Fitting a nanobody to a Coriobacteriia nucleotidyltransferase domain

The surface that concerned us lay on a nucleotidyltransferase domain from Coriobacteriia. It offered an exposed strand, hydrophobic patches on the neighbouring helices and a scattering of acidic side chains. A nanobody covered it, mostly with its third binding loop, CDR3. Every structure here was computed, and every gain, loss or tie was likewise an estimate rather than a measurement.

The target: MNHLRLIDILDSNLELFSQFDHVYLFGSALSASGLSAGSDIDLLLLYSKYSDQLVSGCEQISQKLGNETGRVVDLTVLGIDEERHVGFLDRISPHYRKIK

The starting nanobody: QVKLEESGGGSVQTGGSLRLTCAASGRISSSYSMGWFRQAPGKEREFVSGIFSPRISPGYADSVKGRFTISRDNAKNTVDLQMNSLKPEDTAIYYCAASSFKMFPFRESTAQYWGQGTQVTVSS

The two are predicted to dock like this:
């Protein structure tokens, strides 16, 4: 799957991310060769306030995007303050793309 | 489908050590979050320790920090909890838990799979 097709799928499903403040695509999907067969889709989801509804939100994201892409959707989910402390975006920079 | 099986529980005296192992089987990968919870008699189940991705350090409850060490063997699909300097307050059923998404910190509400538990008893 090329990354332009993946971006189109993600942009067509933005409502799936309604509970998250920011969403980033990273990992092999952004490589020059795009996603190889069997590779996971890597997303970083950031939230401002935890709630148990985030769990069901993650399940819905995994299920719907998994069905549309035929791939495992690997979700990393952090609070905004936790991401700042861990430095996740800094560690994957510049190899990420903001989806939301 | 993921199955989790705990082992290594038992009885020890105060100050003793135990090593718990959680073996995961089925459709599991190194990208799963895994961890340990415990439930003492008459108490709610509480987080003990969790391991997520290489980019995030393992988490520990304050009550076990410095005494317990969590480690992961991706080749064996196991997660171990080394418990040192055990106290009577550590007496509980210890449960392994796993999730297909890496929500930090690891919470009971985010766990998708649970083992049956292994008893740890620390005597005075």
């Amino acid at each position: 799957m090329n990354h332009l097709r993946l971006i189109d799928i993600l942009d067509s499903n933005l409502e799936l991310f309604s509970q998250f403040d920011h969403v980033y695509l990273f990992g092999s999907a952004l490589s020059a060769s795009g996603l190889s067969a069997g590779s996971d889709i890597d997303l970083l989801l950031l939230y401002s306030k935890y709630s148990d509804q985030l769990v069901s939100g993650c399940e819905q994201i995994s299920q719907k995007l998994g069905n549309e892409t035929g791939r495992v959707v690997d979700l990393t989910v952090l609070g905004i303050d936790e991401e700042r402390h861990v430095g996740f975006l800094d560690r994957i920079s510049p190899h990420y793309r903001k989806i939301k | 489908q993921v199955k989790l099986e705990e082992s290594g529980g038992g009885s020890v005296q105060t100050g003793g050590s135990l090593r718990l192992t959680c073996a995961a089987s089925g459709r599991i990968s190194s990208s799963y979050s895994m961890g340990w919870f415990r439930q003492a008699p008459g108490k709610e189940r509480e987080f003990v320790s969790g391991i997520f991705s290489p980019r995030i350090s393992p988490g520990y409850a304050d009550s076990v920090k410095g005494r317990f060490t969590i480690s992961r063997d991706n080749a064996k699909n196991t997660v171990d909890l080394q418990m040192n300097s055990l106290k009577p307050e550590d007496t509980a059923i210890y449960y392994c838990a796993a999730s297909s998404f890496k929500m930090f910190p690891f919470r009971e509400s985010t766990a998708q799979y649970w083992g049956q538990g292994t008893q740890v008893t620390v005597s005075s």

Numbering ran sequentially along each chain, without an antibody scheme. At the outset, the nanobody's Lys102 and Phe104 paired backbone to backbone with the target strand at Leu75 and Val77. Each step began from the best design so far, the reference. Throughout, the mutated residues were the nanobody's, and the partners they touched were the target's.

The first step was Met103→Ile + Phe104→Lys. The methionine had rested against Tyr50, Leu54 and Val77, the phenylalanine against Leu78 and Glu82. Computed binding went down sharply. The nanobody could not be placed reliably, so there were no contacts to explain the loss.

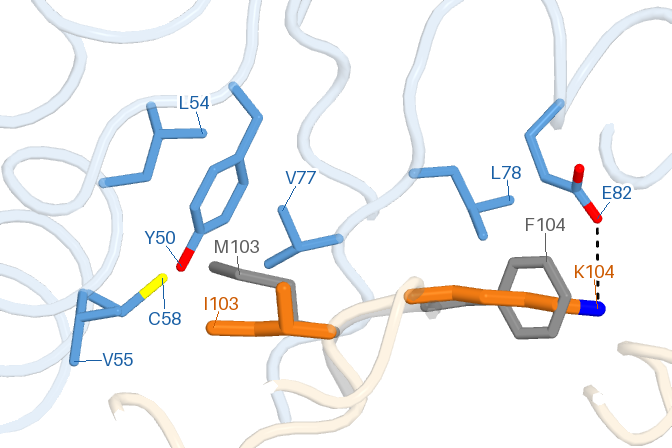
Met103→Ile + Phe104→Lys near target Tyr50, Val77 and Glu82, with old side chains gray, new ones orange and target residues blue. The close-ups each come from a single predicted structure, whose polar contacts are dashed; only those that persist from model to model count as bonds in the text.

Again from the start came Ser100→Arg + Phe104→Lys + Thr110→Ser. Ser100 had lacked a regular partner, Phe104 had covered Leu78 and Glu82, and Thr110 had touched Val55. This design ranked better and became the reference. Arg100 hydrogen-bonded to Ser62, and Ser110 stayed on Val55. Lys104 kept the strand pairing while adding a backbone hydrogen bond with Tyr47 and a salt bridge to Glu82. Positive charge plausibly suited this acidic surface, though no single mutation could claim the gain.

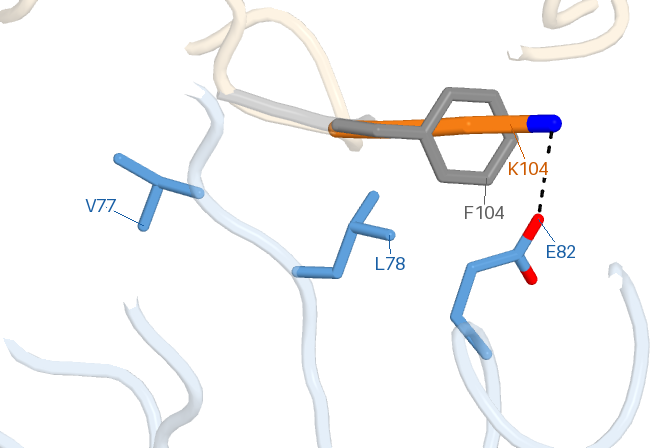
Phe104→Lys beside target Val77, Leu78 and Glu82.

Next was Phe101→Trp + Met103→Phe. Phe101 had lain on Cys58, Glu59 and Leu75, between helix and strand, and Met103 on Leu54, Val55 and Val77. Computed binding was essentially unchanged, and the reference stayed. The tryptophan also reached Ser62, and the new phenylalanine added Tyr47, Tyr50 and Cys58. Elsewhere in the nanobody, Arg107 replaced Lys104 in bonding to Tyr47, and Ile56 left Leu78. The larger rings may simply have traded some contacts for others.

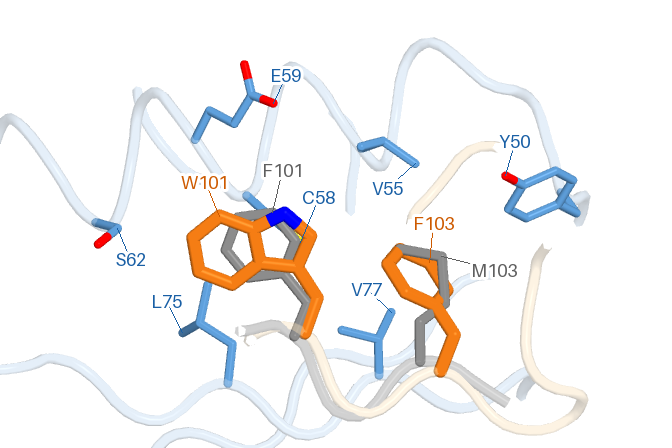
Phe101→Trp + Met103→Phe among target Tyr50, Cys58, Glu59 and Leu75.

The fourth step, Met103→Leu + Arg107→Leu, changed that same methionine and an arginine that had leaned on Tyr50. The pair was expected to reduce affinity. Leu107 touched Tyr50 and Val55, but Leu103 retained only Val77. Losing the helix contacts at 103, or the charge at 107, could have been responsible.

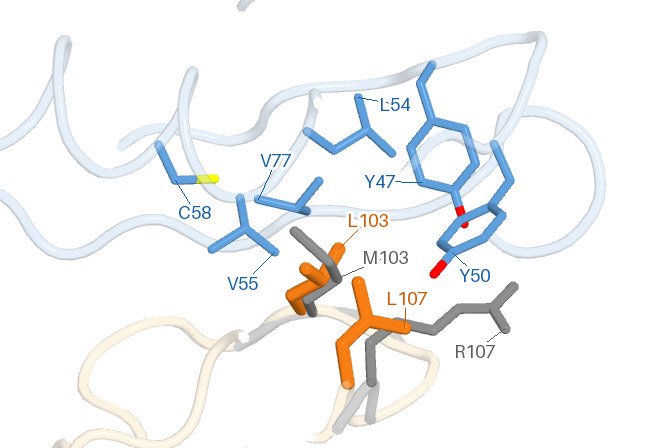
Met103→Leu + Arg107→Leu near target Tyr50, Leu54, Val55 and Val77.

Then came Ser31→Arg + Lys104→Asn. Ser31, in CDR1, had only grazed Asp40 and Asp74, while Lys104 had engaged Tyr47 and Glu82. The variant was predicted to bind more weakly. Arg31 formed a salt bridge with Asp40. Asn104 kept the strand pairing and touched Leu78, but gave up Tyr47 and Glu82, a loss that the new bridge apparently could not repay.

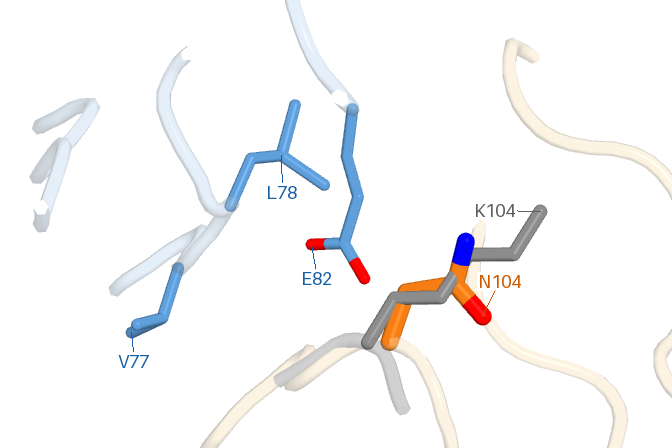
Lys104→Asn beside target Val77, Leu78 and Glu82.

Step six exchanged basic residues, Arg55→Lys + Lys102→Arg. The nanobody's Arg55, in CDR2, had lain against Phe88 and Ile92, and Lys102 had formed a salt bridge with Asp74. Computed binding went down. Yet those interactions survived, with hydrogen bonds added from Lys55 to Arg91 and from Arg102 to Thr76. The contacts did not explain the decline.

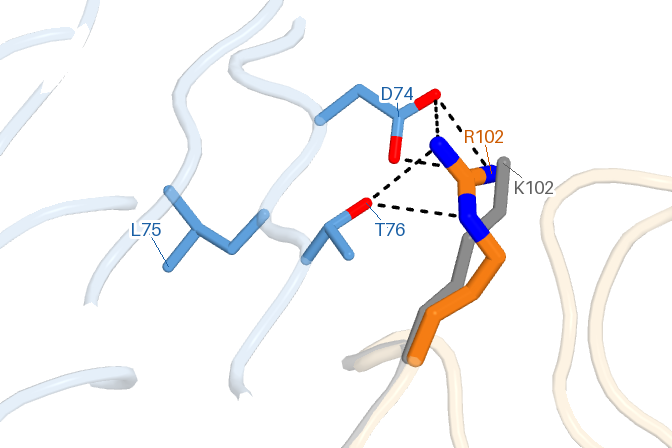
Lys102→Arg along target Asp74, Leu75 and Thr76.

In Lys104→Phe + Pro105→His, the partner of Glu82 reverted to its original ring, and a proline that had brushed Tyr47 was replaced. The result ranked worse. His105 met Glu82 and the nanobody's Arg100 gained a salt bridge to Glu59, but position 104 lost its own bridge and the Tyr47 bond, and the nanobody's Ser110 left Val55. Covering Glu82 seemed a poor substitute for matching its charge.

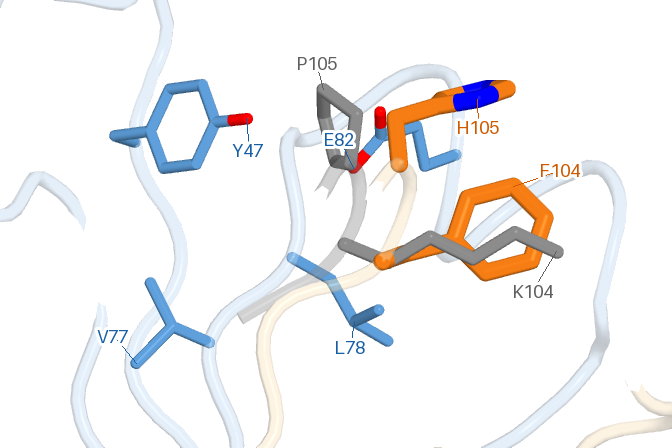
Lys104→Phe + Pro105→His near target Tyr47, Leu78 and Glu82.

The eighth step was Lys104→Arg + Arg107→Asp, at the residues facing Glu82 and Tyr50 respectively. It was predicted to destabilize the complex severely. Arg104 reproduced the lysine's interactions and Asp107 hydrogen-bonded to Tyr50, although the nanobody's Ser110 slipped off Val55. Suspicion fell on the charge reversal at 107, which brought a carboxylate toward an acidic surface, but that mutation was never tested alone.

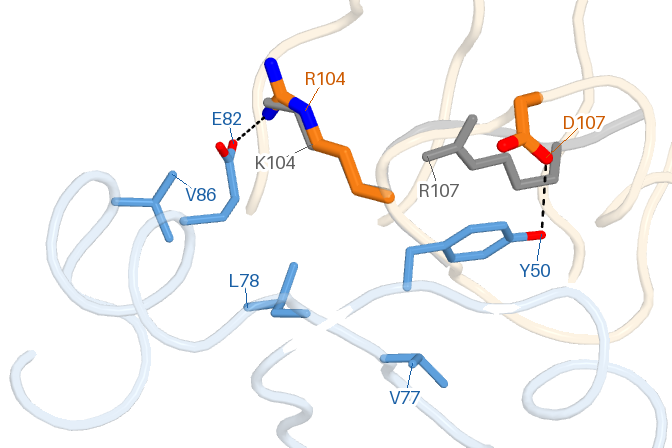
Lys104→Arg + Arg107→Asp near target Tyr50, Val77 and Glu82.

Aromatic rings came next, in Met103→Tyr + Lys104→Trp + Ser110→Phe. Met103 had touched Leu54, Val55 and Val77, Lys104 had bridged to Glu82, and Ser110 had met Val55. This combination was expected to reduce affinity. Phe110 spread over Tyr50, Leu54, Val55 and Val77, while Tyr103 scarcely reached Val77 and Trp104 lost the salt bridge and Tyr47 bond. The rings at 103 and 110 may have competed for one patch.

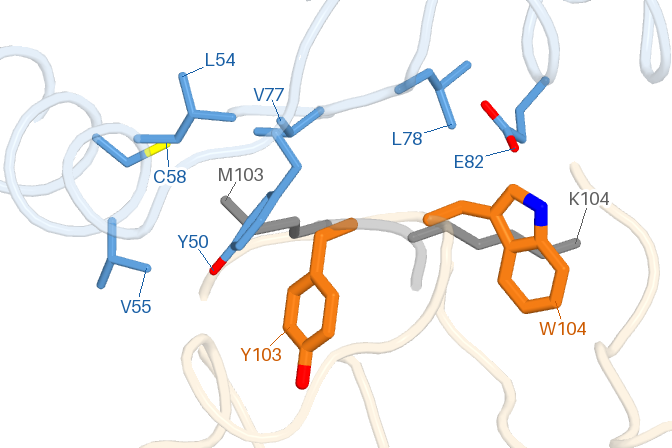
Met103→Tyr + Lys104→Trp among target Leu54, Val55, Val77 and Glu82.

The tenth step, Ser31→Leu + Phe101→His, altered the serine near Asp40 and Asp74 and the ring on Cys58, Glu59 and Leu75. It ranked far worse, and no dependable arrangement of the complex emerged. A smaller, more polar ring might have filled the site poorly, or leucine might have been unwelcome beside the aspartates.

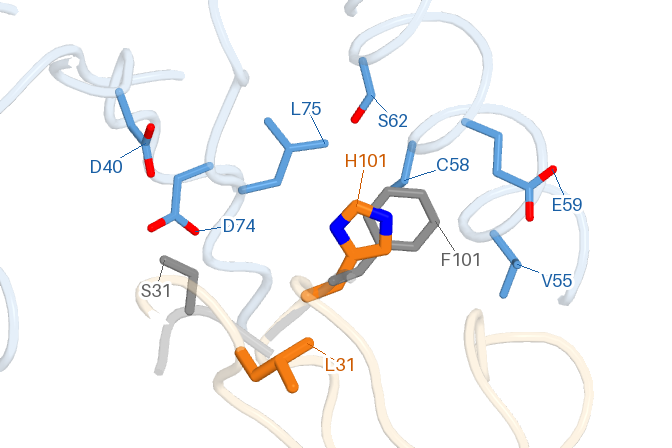
Ser31→Leu + Phe101→His with target Asp40, Cys58, Asp74 and Leu75.

After that came Arg55→Lys + Phe101→Leu + Met103→Tyr. The arginine had covered Phe88 and Ile92, and the other two had lain between helix and strand, around Cys58 and Val77. Computed binding went down steeply, and the nanobody's position became uncertain. Disturbing both hydrophobic residues at once was a possible cause, with no contacts to confirm it.

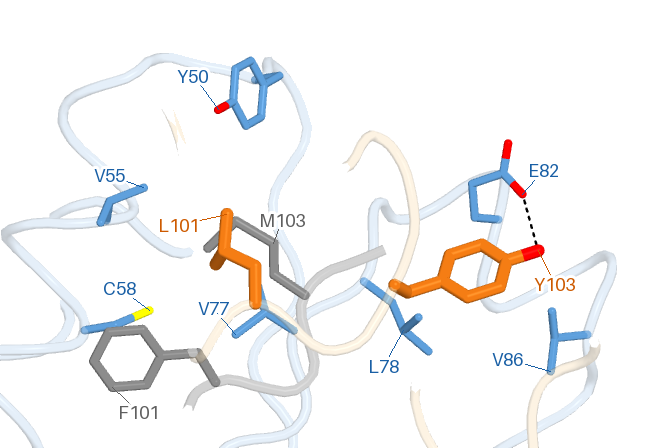
Phe101→Leu + Met103→Tyr near target Val55, Cys58 and Val77.

Step twelve was Ser31→Thr + Ser109→Asn. Ser31 had skimmed Asp40 and Asp74, and Ser109 had hydrogen-bonded to Tyr50 and Asp52. The design was predicted to bind more tightly, so both mutations entered the reference. Asn109 kept the same hydrogen bonds, Thr31 only brushed Asp40, and the nanobody's Arg55 lost touch with Ile92. Nothing in these contacts clearly accounted for the gain.

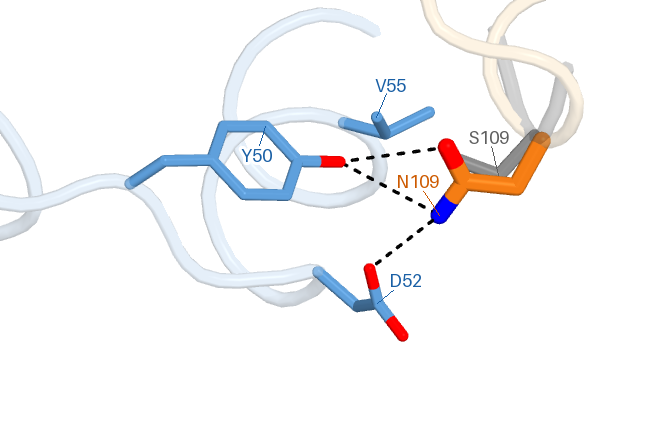
Ser109→Asn beside target Tyr50, Asp52 and Val55.

On that background came Met103→Phe + Ser110→Thr. Both old residues had touched Val55, and the methionine Val77 as well. The change was predicted to destabilize the complex. Phe103 added Tyr50, Leu54 and Cys58, and Thr110 also reached Tyr50. Broader contact again brought no benefit, perhaps because the larger side chains crowded each other.

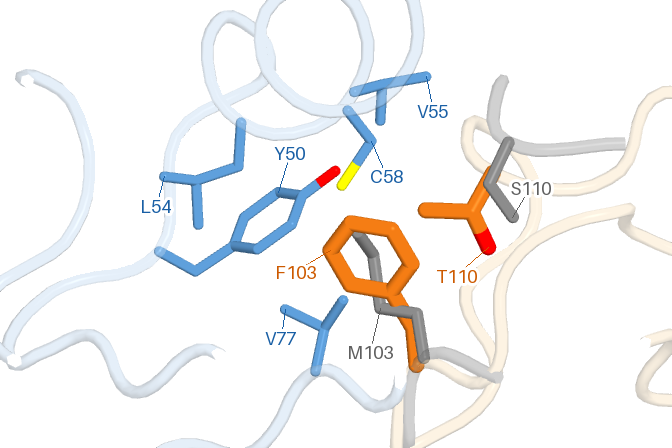
Met103→Phe + Ser110→Thr among target Tyr50, Val55, Cys58 and Val77.

The fourteenth step was Ser57→Pro + Met103→Ile. Ser57, in CDR2, had made no lasting contact, while Met103 had sat on Val55 and Val77. Computed binding went up, and this became the reference. Pro57 met Val86, and Ile103 added Cys58 to the methionine's partners. The nanobody's Ile56, Phe101 and Lys104 gained Thr76, Ser62 and Leu78 respectively, though its Ser110 left Val55. Proline may have steadied CDR2 while the compact isoleucine seated CDR3. Notably, Ile103 and Lys104 had together fared very badly in the first step, so their worth evidently depended on the surrounding sequence.

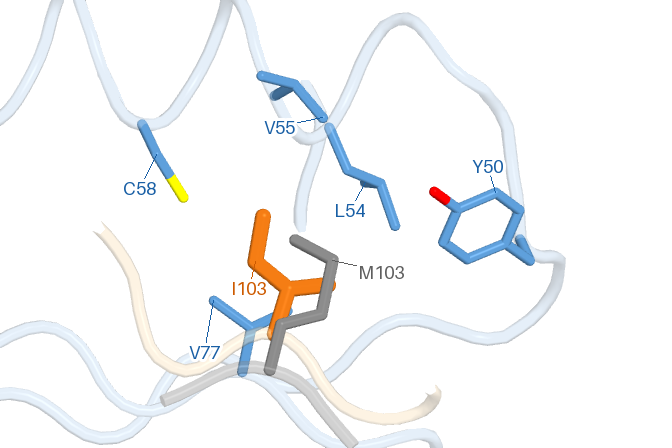
Met103→Ile among target Val55, Cys58 and Val77.

Then came Lys102→Leu + Arg107→Tyr. Lys102 had paired with the strand and bridged to Asp74, and Arg107 had rested on Tyr50. These mutations were expected to reduce affinity greatly, and no trustworthy placement was found. Removing both positive charges, including the partner of Asp74, was a likely reason.

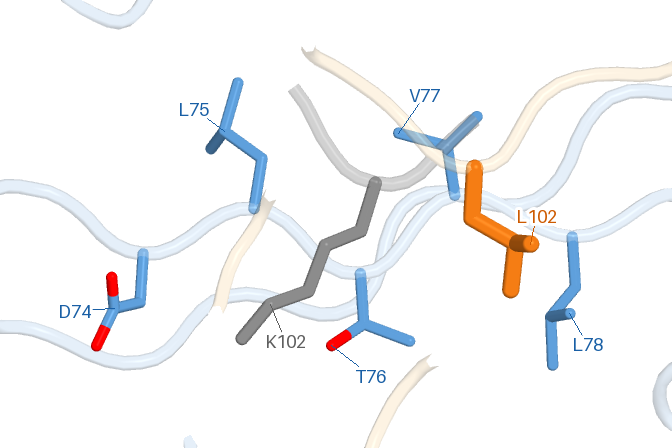
Lys102→Leu along target Asp74, Leu75 and Val77.

Step sixteen, Ile56→Lys + Lys102→Arg, changed that same partner of Asp74 and an isoleucine nestled against Thr76, Leu78 and Phe88. It ranked far worse. The nanobody shifted, and both new side chains formed salt bridges with Asp74. Position 102 lost its backbone pairing, and the nanobody's Arg55 left Phe88 and Arg91. A charge at a hydrophobic position may have pulled the loops out of register.

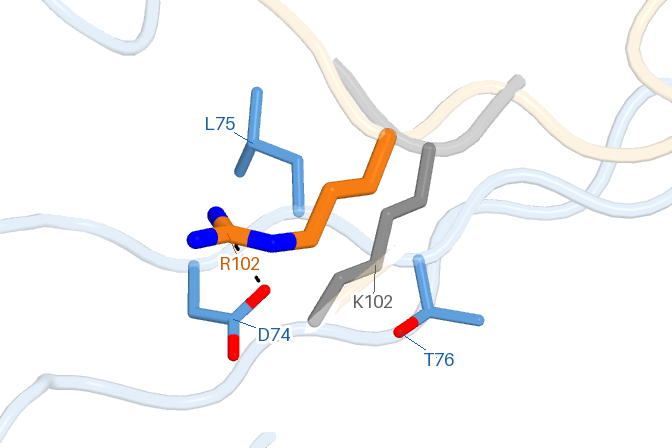
Lys102→Arg beside target Asp74, Leu75 and Thr76.

The seventeenth step was Phe101→Glu + Lys104→Asp + Asn109→Lys. The old residues had faced Glu59, Glu82 and Asp52 respectively, with the ring also on Cys58, Ser62 and Leu75. The variant was predicted to bind far more weakly, and its position on the target was unresolved. Repulsion between the new carboxylates and the target's glutamates seemed plausible, as did the loss of the ring.

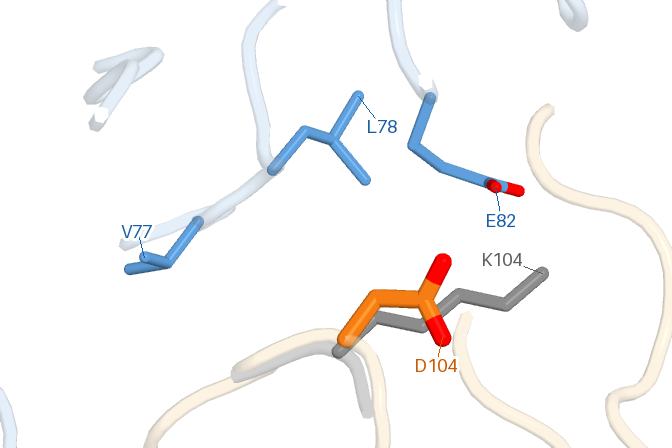
Lys104→Asp beside target Val77, Leu78 and Glu82.

The best design was therefore that of step fourteen, which ranked far better than the start and had a confidently predicted interface. It carried Ser31→Thr + Ser57→Pro + Ser100→Arg + Met103→Ile + Phe104→Lys + Ser109→Asn + Thr110→Ser.

Its sequence: QVKLEESGGGSVQTGGSLRLTCAASGRISSTYSMGWFRQAPGKEREFVSGIFSPRIPPGYADSVKGRFTISRDNAKNTVDLQMNSLKPEDTAIYYCAASRFKIKPFRENSAQYWGQGTQVTVSS

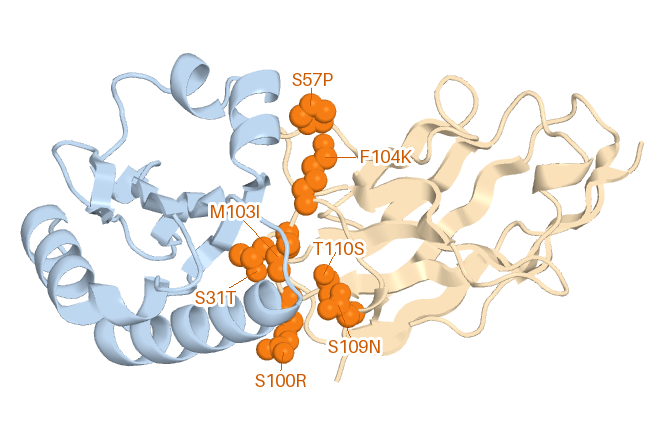
The whole final complex, with the target pale blue, the nanobody pale orange and side chains that differ from the start as orange spheres.

So what did this target want? The predictions favored a CDR3 whose backbone paired with the target strand at Leu75 and Val77, and whose basic side chains met the surrounding acids. In the final model, the nanobody's Arg100, Lys102 and Lys104 bridged to the target's Glu59, Asp74 and Glu82. Between them, the predictions preferred a hydrophobic aromatic ring at 101 and a moderately sized side chain at 103, methionine or, in a suitable background, isoleucine. Around that core, the nanobody's Arg55, Ile56 and Pro57 covered the target's patch around Val86 and Phe88, its Arg107 lay on Tyr50, and a small polar residue at 109 bonded to Asp52.

The predictions disfavored designs that put acids into CDR3, removed its positive charges, placed a charge at 56 or loaded 103 and 110 with bulk, and they gave no reason to swap arginine for lysine or the reverse. Because the mutations always came in groups, these preferences remained inferences. Across the steps, extra contacts alone did not ensure better computed binding, and the favored designs combined intact backbone pairing with matched charges.